The target is a VRR-NUC domain-containing protein from Agathobacter rectalis. Its site is a largely helical surface, rich in arginine and lysine, with a few adjoining loop residues. The binder is an antibody Fv, whose residues carry the prefix VH or VL and are numbered sequentially along each chain. Residues without a prefix are the target's.

Target sequence: MQEKDIEKKLRIGIKGIGGLCLKWVSPGYTGVPDRMILLPGGIIRFAELKAPGKTERKRQIVVQRILRHMGFIVYNSVDSVDKVQHIVAECKEVIQHNE

Starting Fv: VH: EVQLVESGGGLVQPGGSLRLSCAASEFTVKFSAMSWVRQAPGKGLEWVSVISDSGNIYYADSVKGRFTISRDNSKNTLYLQMNSLRAEDTGVYYCARLESLLLEYWGQGTLVTVSS VL: DIQMTQSPSSLSASVGDRVTITCQASQDVDQFLNWYQQKPGKAPKLLIFDIKILQTGVPSRFSASGSGTDFTFTISSLQPEDIATYYCHQGDDSTSTFGQGTRLEIK

Here is the predicted structure of the unmutated complex.
Amino acid sequence: MQEKDIEKKLRIGIKGIGGLCLKWVSPGYTGVPDRMILLPGGIIRFAELKAPGKTERKRQIVVQRILRHMGFIVYNSVDSVDKVQHIVAECKEVIQHNE
Amino acid sequence: EVQLVESGGGLVQPGGSLRLSCAASEFTVKFSAMSWVRQAPGKGLEWVSVISDSGNIYYADSVKGRFTISRDNSKNTLYLQMNSLRAEDTGVYYCARLESLLLEYWGQGTLVTVSS
Amino acid sequence: DIQMTQSPSSLSASVGDRVTITCQASQDVDQFLNWYQQKPGKAPKLLIFDIKILQTGVPSRFSASGSGTDFTFTISSLQPEDIATYYCHQGDDSTSTFGQGTRLEIK
């Protein structure tokens, strides 16, 4: 199963519940998650789809801890259809509570 | 709230076996990094095993070949199968959930006593 | 394996005292050095991660610093509820090591 197939399923799933799943590129600040998930109600979450190499994983972990400490939800190791479906269901639930 | 409830501890003879369970609520064990940490009476914390959010499994050297970490996703439960138990395995066994490799959520622990 | 050595093994202090605990790693742990509190009869609780960042809800009297192999944990004004054993910790994807612990008592 390829990363691009998982990315597409996540992007389409999030769009189907009224959100946007955008690629996050942050020049000058390394290790940010691959994706920003924007949901109705002004809610932002993050997702990491890449299978990390050992050297890159340390920086990714540091950034994930920073984001989580600020109060953001970060979905890690998004590498299966089952996990994508789980994430979409969680995001749908938070949209409904915000209504 | 995230909750972790360990069970299955008890008295067992050296060389015996025991299976610990950790029932989870408010999160999905299948998609989470989970760990076992133990503490001998009056002693410090000792990490035992981890199953990562990618499904990779690692053990402390002191338990390799004797202990097996696993999960049953249908029951949302983490397990620790302990075989060939020794007196030095005596202690309280905690189940923990990791967030970005931090042991943020802990259960109450279950006591394992290995004694003849 | 990385070994973590705490000093002192135990200490006794009065309410209001400044308390300092040190932790030495057998090799450089980068910024992956954390501190846990364990009150008697309870599970451990994460207090500080990545050397100096306080976990949500942890009182500001707790702080920590350090780099490389040498780390310090401080309680600026000891309170009765701070009776606990304190552990430094390091870990990556595959291994995790706690210090031997520092037992803190109130005089």

All the structures and binding effects described here were computed, and none was measured.

## Variant 1

The first variant combined VH Ser100→His, VL Asp30→Ser and VL Leu54→Ile. VH Ser100, in CDR-H3, hydrogen-bonded to Gln64 and lay against Arg65, with which it also made a backbone hydrogen bond. VL Asp30 only grazed Lys58, as VL Leu54 did His69.

Predicted affinity stayed about level, and the starting design remained the running best. The histidine kept the backbone bond, rested against Gln64, Val74 and Asn76, and hydrogen-bonded to the Val74 backbone, apparently trading one set of contacts for another. Both VL positions stayed peripheral.

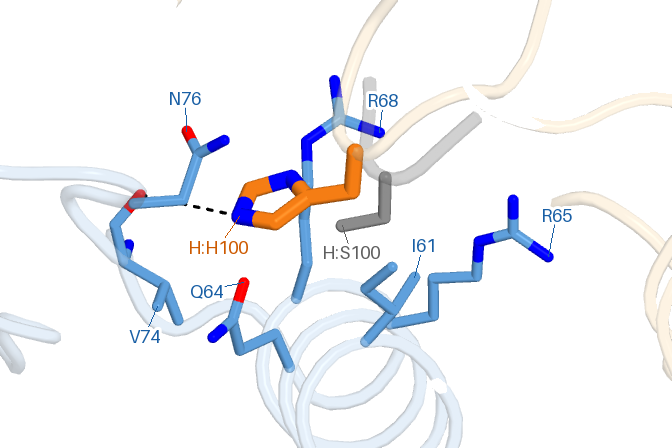
VH Ser100→His near Gln64, Arg65, Val74 and Asn76, with the old side chain gray, the new one orange and target residues blue. Only one of the repeated predictions is pictured each time, with dashes for its possible hydrogen bonds; a bond that most other predictions lack is treated as absent in the text.

## Variant 2

Next came VH Phe31→Thr and VH Leu101→Pro. The phenylalanine lay across Asp82, Lys83 and His86, and the leucine touched Ile61.

Predicted affinity fell sharply, and no reliable complex emerged. Threonine could hardly cover the same surface as an aromatic ring, and proline may have distorted CDR-H3. Either could have been responsible.

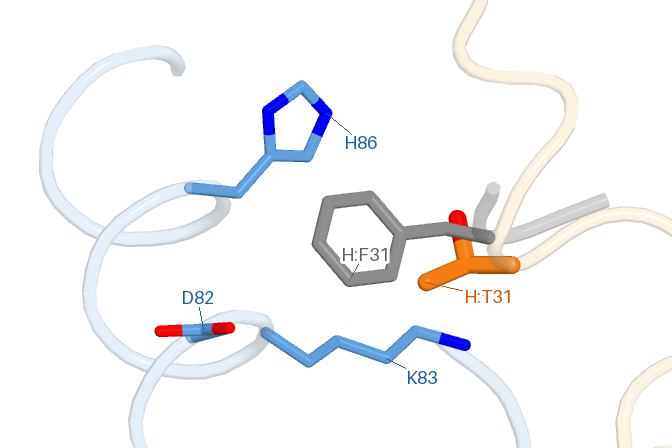
VH Phe31→Thr laid onto the earlier design's pose, beside Asp82, Lys83 and His86.

## Variant 3

VH Thr28→Phe, VH Leu102→Met and VL Phe32→Leu were tried together. VH Thr28 brushed His86, VH Leu102 leaned on Arg65, and VL Phe32 contacted Lys58, Ile61, Val62 and Arg65.

The result was a large fall in predicted affinity, with the binding pose uncertain. Losing the broad VL ring, which spanned about two helical turns, was a plausible cause, though it was not tested alone.

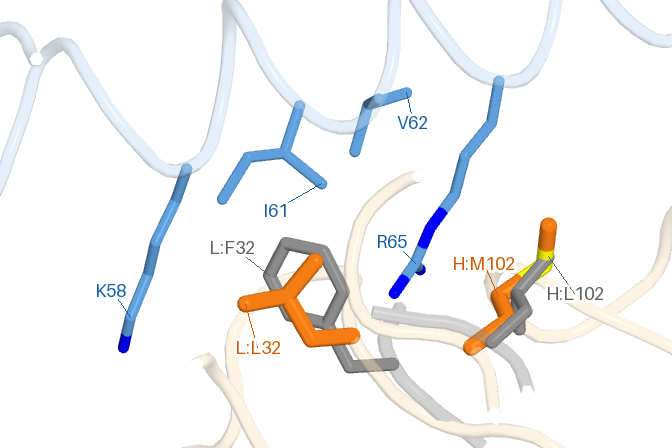
VL Phe32→Leu and VH Leu102→Met, with Lys58, Ile61, Val62 and Arg65.

## Variant 4

This variant paired VH Leu102→Arg, at the leucine resting on Arg65, with VL Thr56→Leu, at a residue barely reaching His69.

Predicted affinity dropped steeply, and the Fv could not be placed with confidence. I suspect the arginine, which would have brought positive charge close to Arg65 and Arg68.

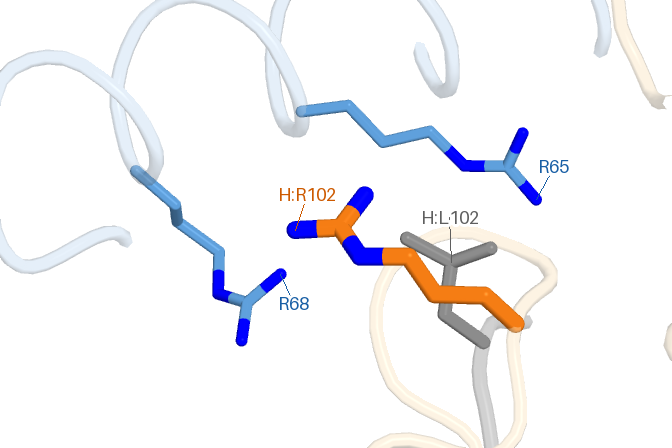
VH Leu102→Arg laid onto the earlier design's pose, near Arg65 and Arg68.

## Variant 5

The mutations here were VH Glu99→Trp, VL Phe32→Gln and VL Asp50→Glu. VH Glu99 lay against and formed a salt bridge with Arg68, VL Asp50 did the same with Arg65, and VL Phe32 covered the helix from Lys58 to Arg65.

No dependable pose was found, and predicted affinity fell far. The variant removed one acidic partner, lengthened another and replaced an aromatic surface with a polar one, so several explanations were available.

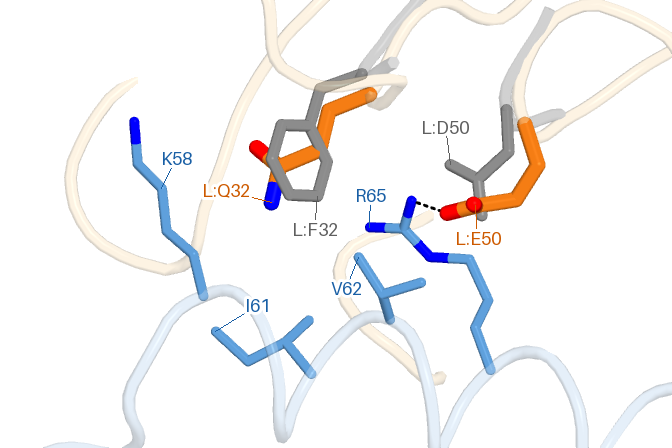
VL Phe32→Gln and VL Asp50→Glu, shown with Lys58, Ile61, Val62 and Arg65.

## Variant 6

Three VL mutations followed: Asn34→Tyr, Phe49→Pro and Asp50→Tyr. VL Asn34 was at the edge of contact with Arg65, the framework residue VL Phe49 sat against Arg65 and His69, and VL Asp50 paired with Arg65.

Again predicted affinity fell heavily, without a trustworthy structure. Arg65 would have lost both a countercharge and an aromatic neighbor, while two tyrosines may have crowded it and the proline may have strained the framework.

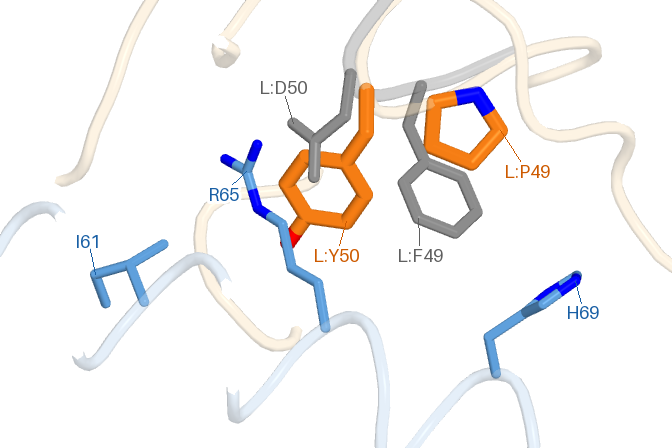
VL Asp50→Tyr and VL Phe49→Pro laid onto the earlier design's pose, near Ile61, Arg65 and His69.

## Variant 7

VH Ser100→Gly came with VL Ile53→Phe and VL Asp93→Thr. The serine engaged Gln64 and Arg65, the isoleucine touched His69, and the aspartate made a salt bridge with Arg57.

This combination lowered predicted affinity greatly and left the pose unresolved. Glycine may have loosened CDR-H3, or phenylalanine may have fitted poorly at His69. The lost negative charge could also have contributed.

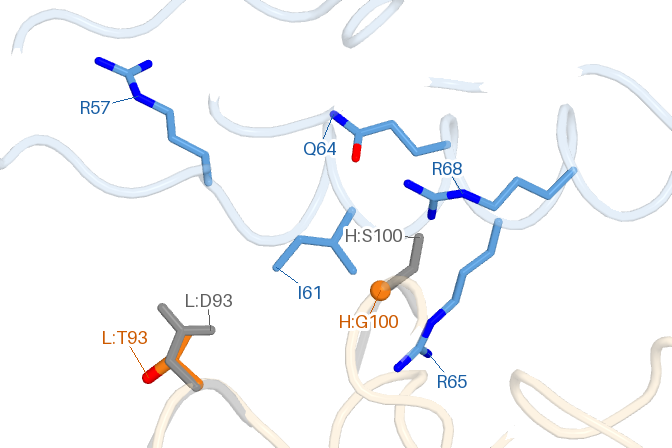
VH Ser100→Gly and VL Asp93→Thr, with Arg57, Gln64 and Arg65 among the target residues drawn.

## Variant 8

The next pair was VH Thr28→Ile and VL Gly91→Asp. The threonine made only glancing contact with His86, and the glycine, in CDR-L3, had no consistent contact with the target.

Predicted affinity rose, and this variant became the running best. VH Ile28 packed against His86, and VL Asp91 gave Arg65 a second salt bridge. Nearby, VL Asp92 paired with Lys58, while VL Asp93 lost its bridge to Arg57 and VL Asp50 its packing against Arg65. Better nonpolar contact and better charge matching could both have helped.

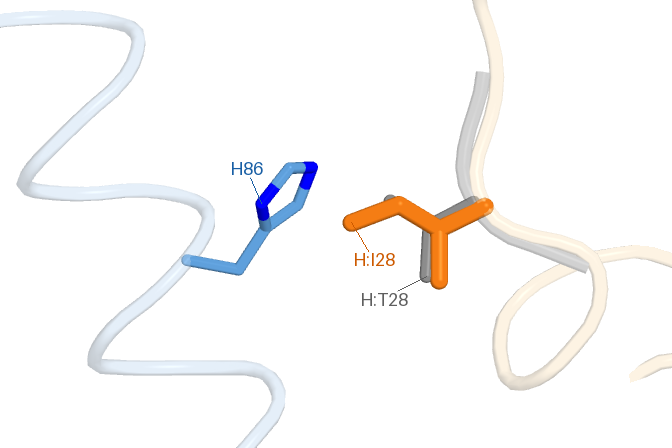
VH Thr28→Ile beside His86.

## Variant 9

To that design were added VH Lys30→Asn, VH Ala33→Ser and VL Gln55→Lys. VH Lys30 had a salt bridge with Asp82, VH Ala33 made no regular contact, and VL Gln55 skimmed His69.

With predicted affinity rising again, all three were carried into a new running best. Neither new VH residue contacted the target steadily, and VL Lys55 remained marginal, although VH Asp53 gained a backbone hydrogen bond with Lys83. The contacts did not really explain the gain, but the bridge to Asp82 was evidently dispensable.

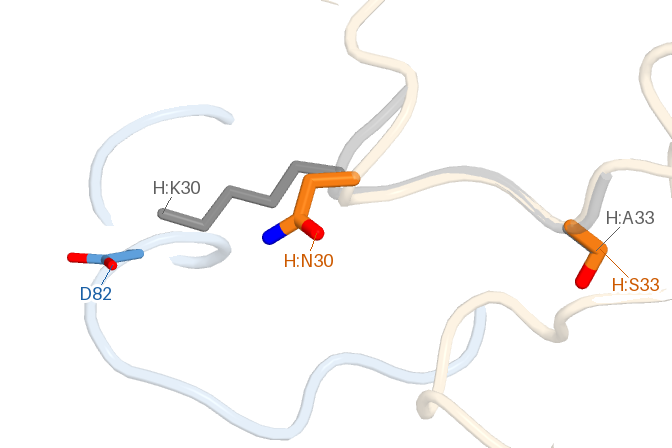
VH Lys30→Asn and VH Ala33→Ser, shown with Asp82.

## Variant 10

This variant carried VH Asp53→Asn and VL Ser94→Thr. The aspartate, in CDR-H2, hydrogen-bonded to Asn76 and Ser77 besides its backbone bond with Lys83. The serine had no stable target contact.

Predicted affinity hardly moved, so the running best stood. VH Asn53 kept the bonds with Ser77 and Lys83 but not Asn76, VL Thr94 remained out of steady contact, and VL Asp92 picked up a backbone bond with Lys58. Charge at VH position 53 therefore seemed unnecessary.

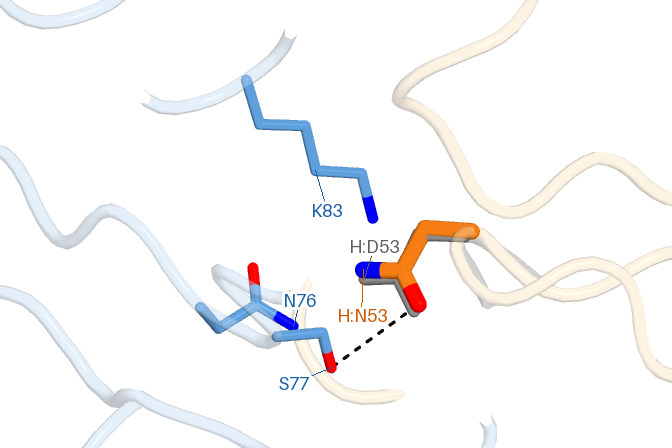
VH Asp53→Asn near Asn76, Ser77 and Lys83.

## Variant 11

VH Asp53→Asn was tried again, now with VH Leu101→Glu and VH Leu103→Ile. The aspartate bonded to Asn76, Ser77 and Lys83, VH Leu101 rested on Ile61, and VH Leu103 had no lasting contact.

This time predicted affinity rose, and the variant took over as the running best. VH Asn53 behaved as before, and VH Ile103 stayed off the interface. VH Glu101 exchanged the Ile61 contact for a backbone hydrogen bond with Arg65, against which VH Ser100 no longer packed. Since the asparagine had made little difference earlier, the CDR-H3 mutations were the likelier source. Glutamate may have suited the basic surroundings, though it formed no salt bridge.

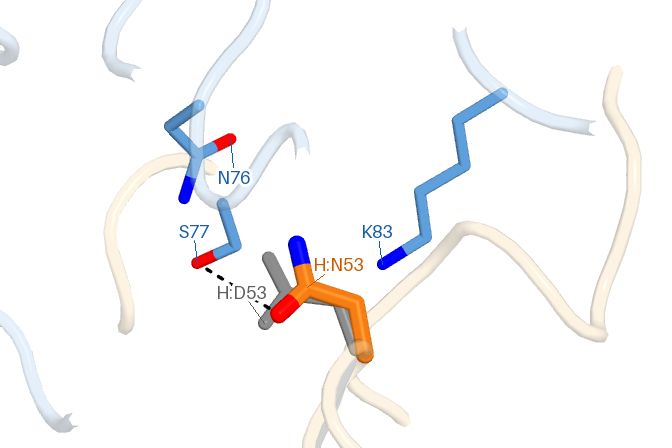
VH Asp53→Asn with Asn76, Ser77 and Lys83.

## Variant 12

Two reversions, VH Ile28→Thr and VH Asn53→Asp, accompanied VH Ser100→Asp. The isoleucine packed against His86, and the asparagine bonded to Ser77 and Lys83. The serine now hydrogen-bonded to Gln64 and Arg68, retaining its backbone bond with Arg65.

Predicted affinity fell a long way. VH Asp100 gained a salt bridge with Arg68 and a hydrogen bond to Asn76, yet VH Thr28 barely reached His86 and VH Asp53 lost the Lys83 bond. The bonds from VH Ser54 to Asp79 and VH Glu101 to Arg65 also disappeared. These losses apparently outweighed the new bridge, and three consecutive acids in CDR-H3 may have repelled one another.

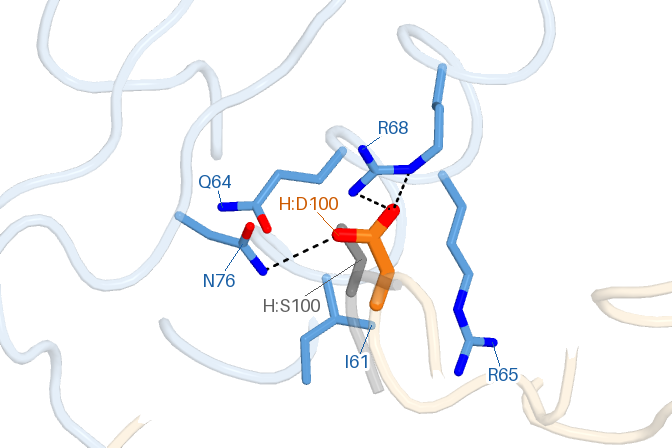
VH Ser100→Asp among Gln64, Arg65, Arg68 and Asn76.

## Variant 13

VH Ser100→Tyr was combined with VL Phe49→Gln and VL Asp50→Trp. All three original residues met Arg65, through a backbone bond, packing and a salt bridge respectively. The serine also bonded to Gln64 and Arg68, and the phenylalanine touched His69.

A severe fall in predicted affinity followed, with no convincing pose. Histidine had been tolerated at VH position 100, so added bulk there was not a sufficient explanation. Stripping Arg65 of an acid and a neighboring ring seemed at least as likely.

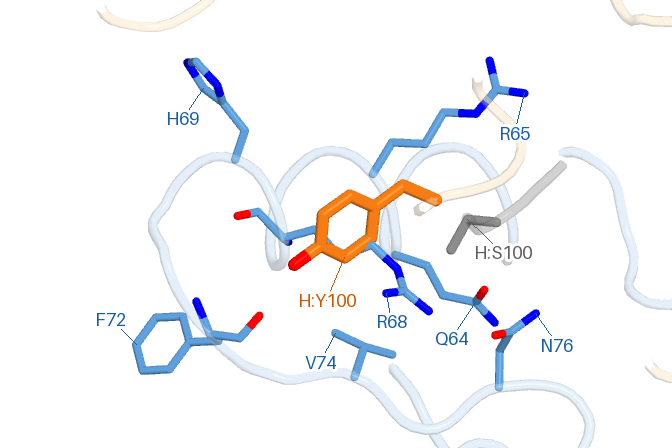
VH Ser100→Tyr laid onto the earlier design's pose, near Gln64, Arg65, Arg68 and Val74.

## Variant 14

VL Asp91→Ser and VL Asp92→Val altered adjacent CDR-L3 residues, which formed salt bridges with Arg65 and Lys58 respectively.

Predicted affinity fell, and the running best was kept. VL Ser91 scarcely touched Arg65, VL Val92 held Lys58 only through a backbone hydrogen bond, and VL Phe32 lost contact with Ile61. This supported a role for the acidic pair, without separating their contributions.

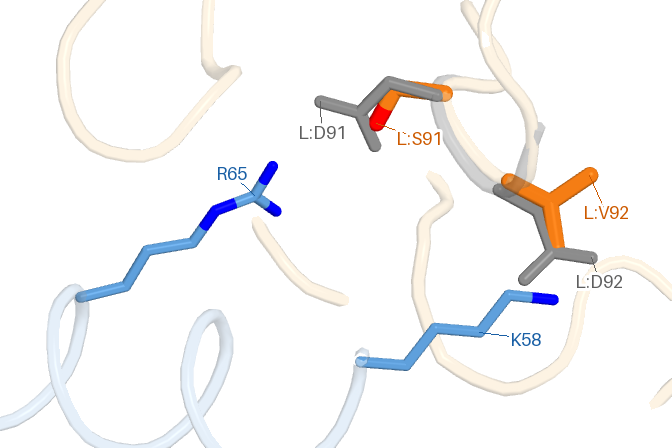
VL Asp92→Val and VL Asp91→Ser, with Lys58 and Arg65.

## Variant 15

This variant brought together VH Leu102→Asp, VL Phe49→Tyr and VL Ile53→His. The leucine packed against Arg65, the isoleucine against His69, and the phenylalanine against both.

Predicted affinity fell markedly, and the complex could not be modelled reliably. All three mutations made nonpolar contacts more polar. Variants with either charge at VH position 102 had now fared badly, as had the one with methionine, suggesting that leucine's shape mattered, though it was never changed alone.

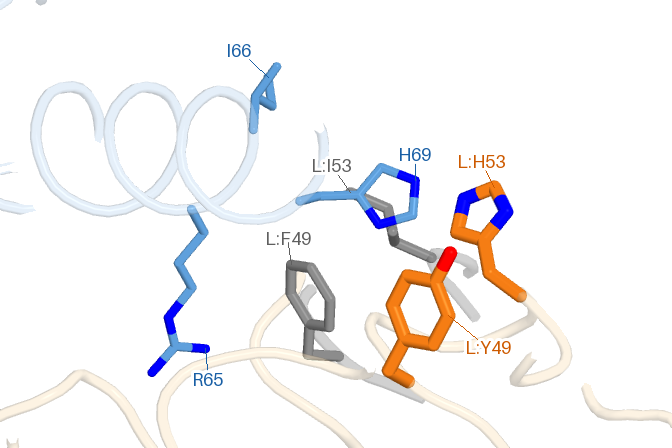
VL Phe49→Tyr and VL Ile53→His near Arg65, Ile66 and His69.

## The resulting design

Variant 11 was the overall best, with a confidently modelled interface and a predicted affinity far above the starting design's. It carried VH Thr28→Ile, Lys30→Asn, Ala33→Ser, Asp53→Asn, Leu101→Glu and Leu103→Ile, together with VL Gln55→Lys and Gly91→Asp.

Final Fv: VH: EVQLVESGGGLVQPGGSLRLSCAASEFIVNFSSMSWVRQAPGKGLEWVSVISNSGNIYYADSVKGRFTISRDNSKNTLYLQMNSLRAEDTGVYYCARLESELIEYWGQGTLVTVSS VL: DIQMTQSPSSLSASVGDRVTITCQASQDVDQFLNWYQQKPGKAPKLLIFDIKILKTGVPSRFSASGSGTDFTFTISSLQPEDIATYYCHQDDDSTSTFGQGTRLEIK

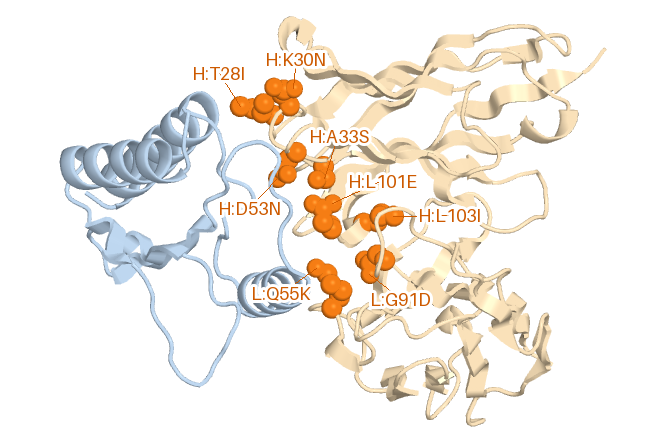
The whole final complex, with the target pale blue, the binder pale orange and side chains that differ from the start as orange spheres.

The predictions favor a binder that surrounds the basic helix with both acids and nonpolar side chains. Arg65 is the center, paired with VL Asp50 and Asp91 and flanked by VL Phe32, VL Phe49 and VH Leu102. VH Glu99 matches Arg68, and VL Asp92 matches Lys58. Nonpolar contacts extend to Ile61 and Val62 through VL Phe32, to His69 through VL Phe49 and Ile53, and to His86 through VH Ile28 and Phe31. Modest polar residues suit the remaining hydrogen bonds, with VH Ser100 at Gln64 and Arg68, VH Asn53 at Ser77 and VH Ser54 at Asp79.

The predictions argue against removing the acids facing Arg65, Arg68 and Lys58, replacing the contacting phenylalanines, introducing proline at the interface or putting a charge at VH position 102. An extra salt bridge appears to be a poor trade if it comes with lost packing and hydrogen bonds. Because every variant changed several residues, these preferences are firmer for groups of contacts than for any single position.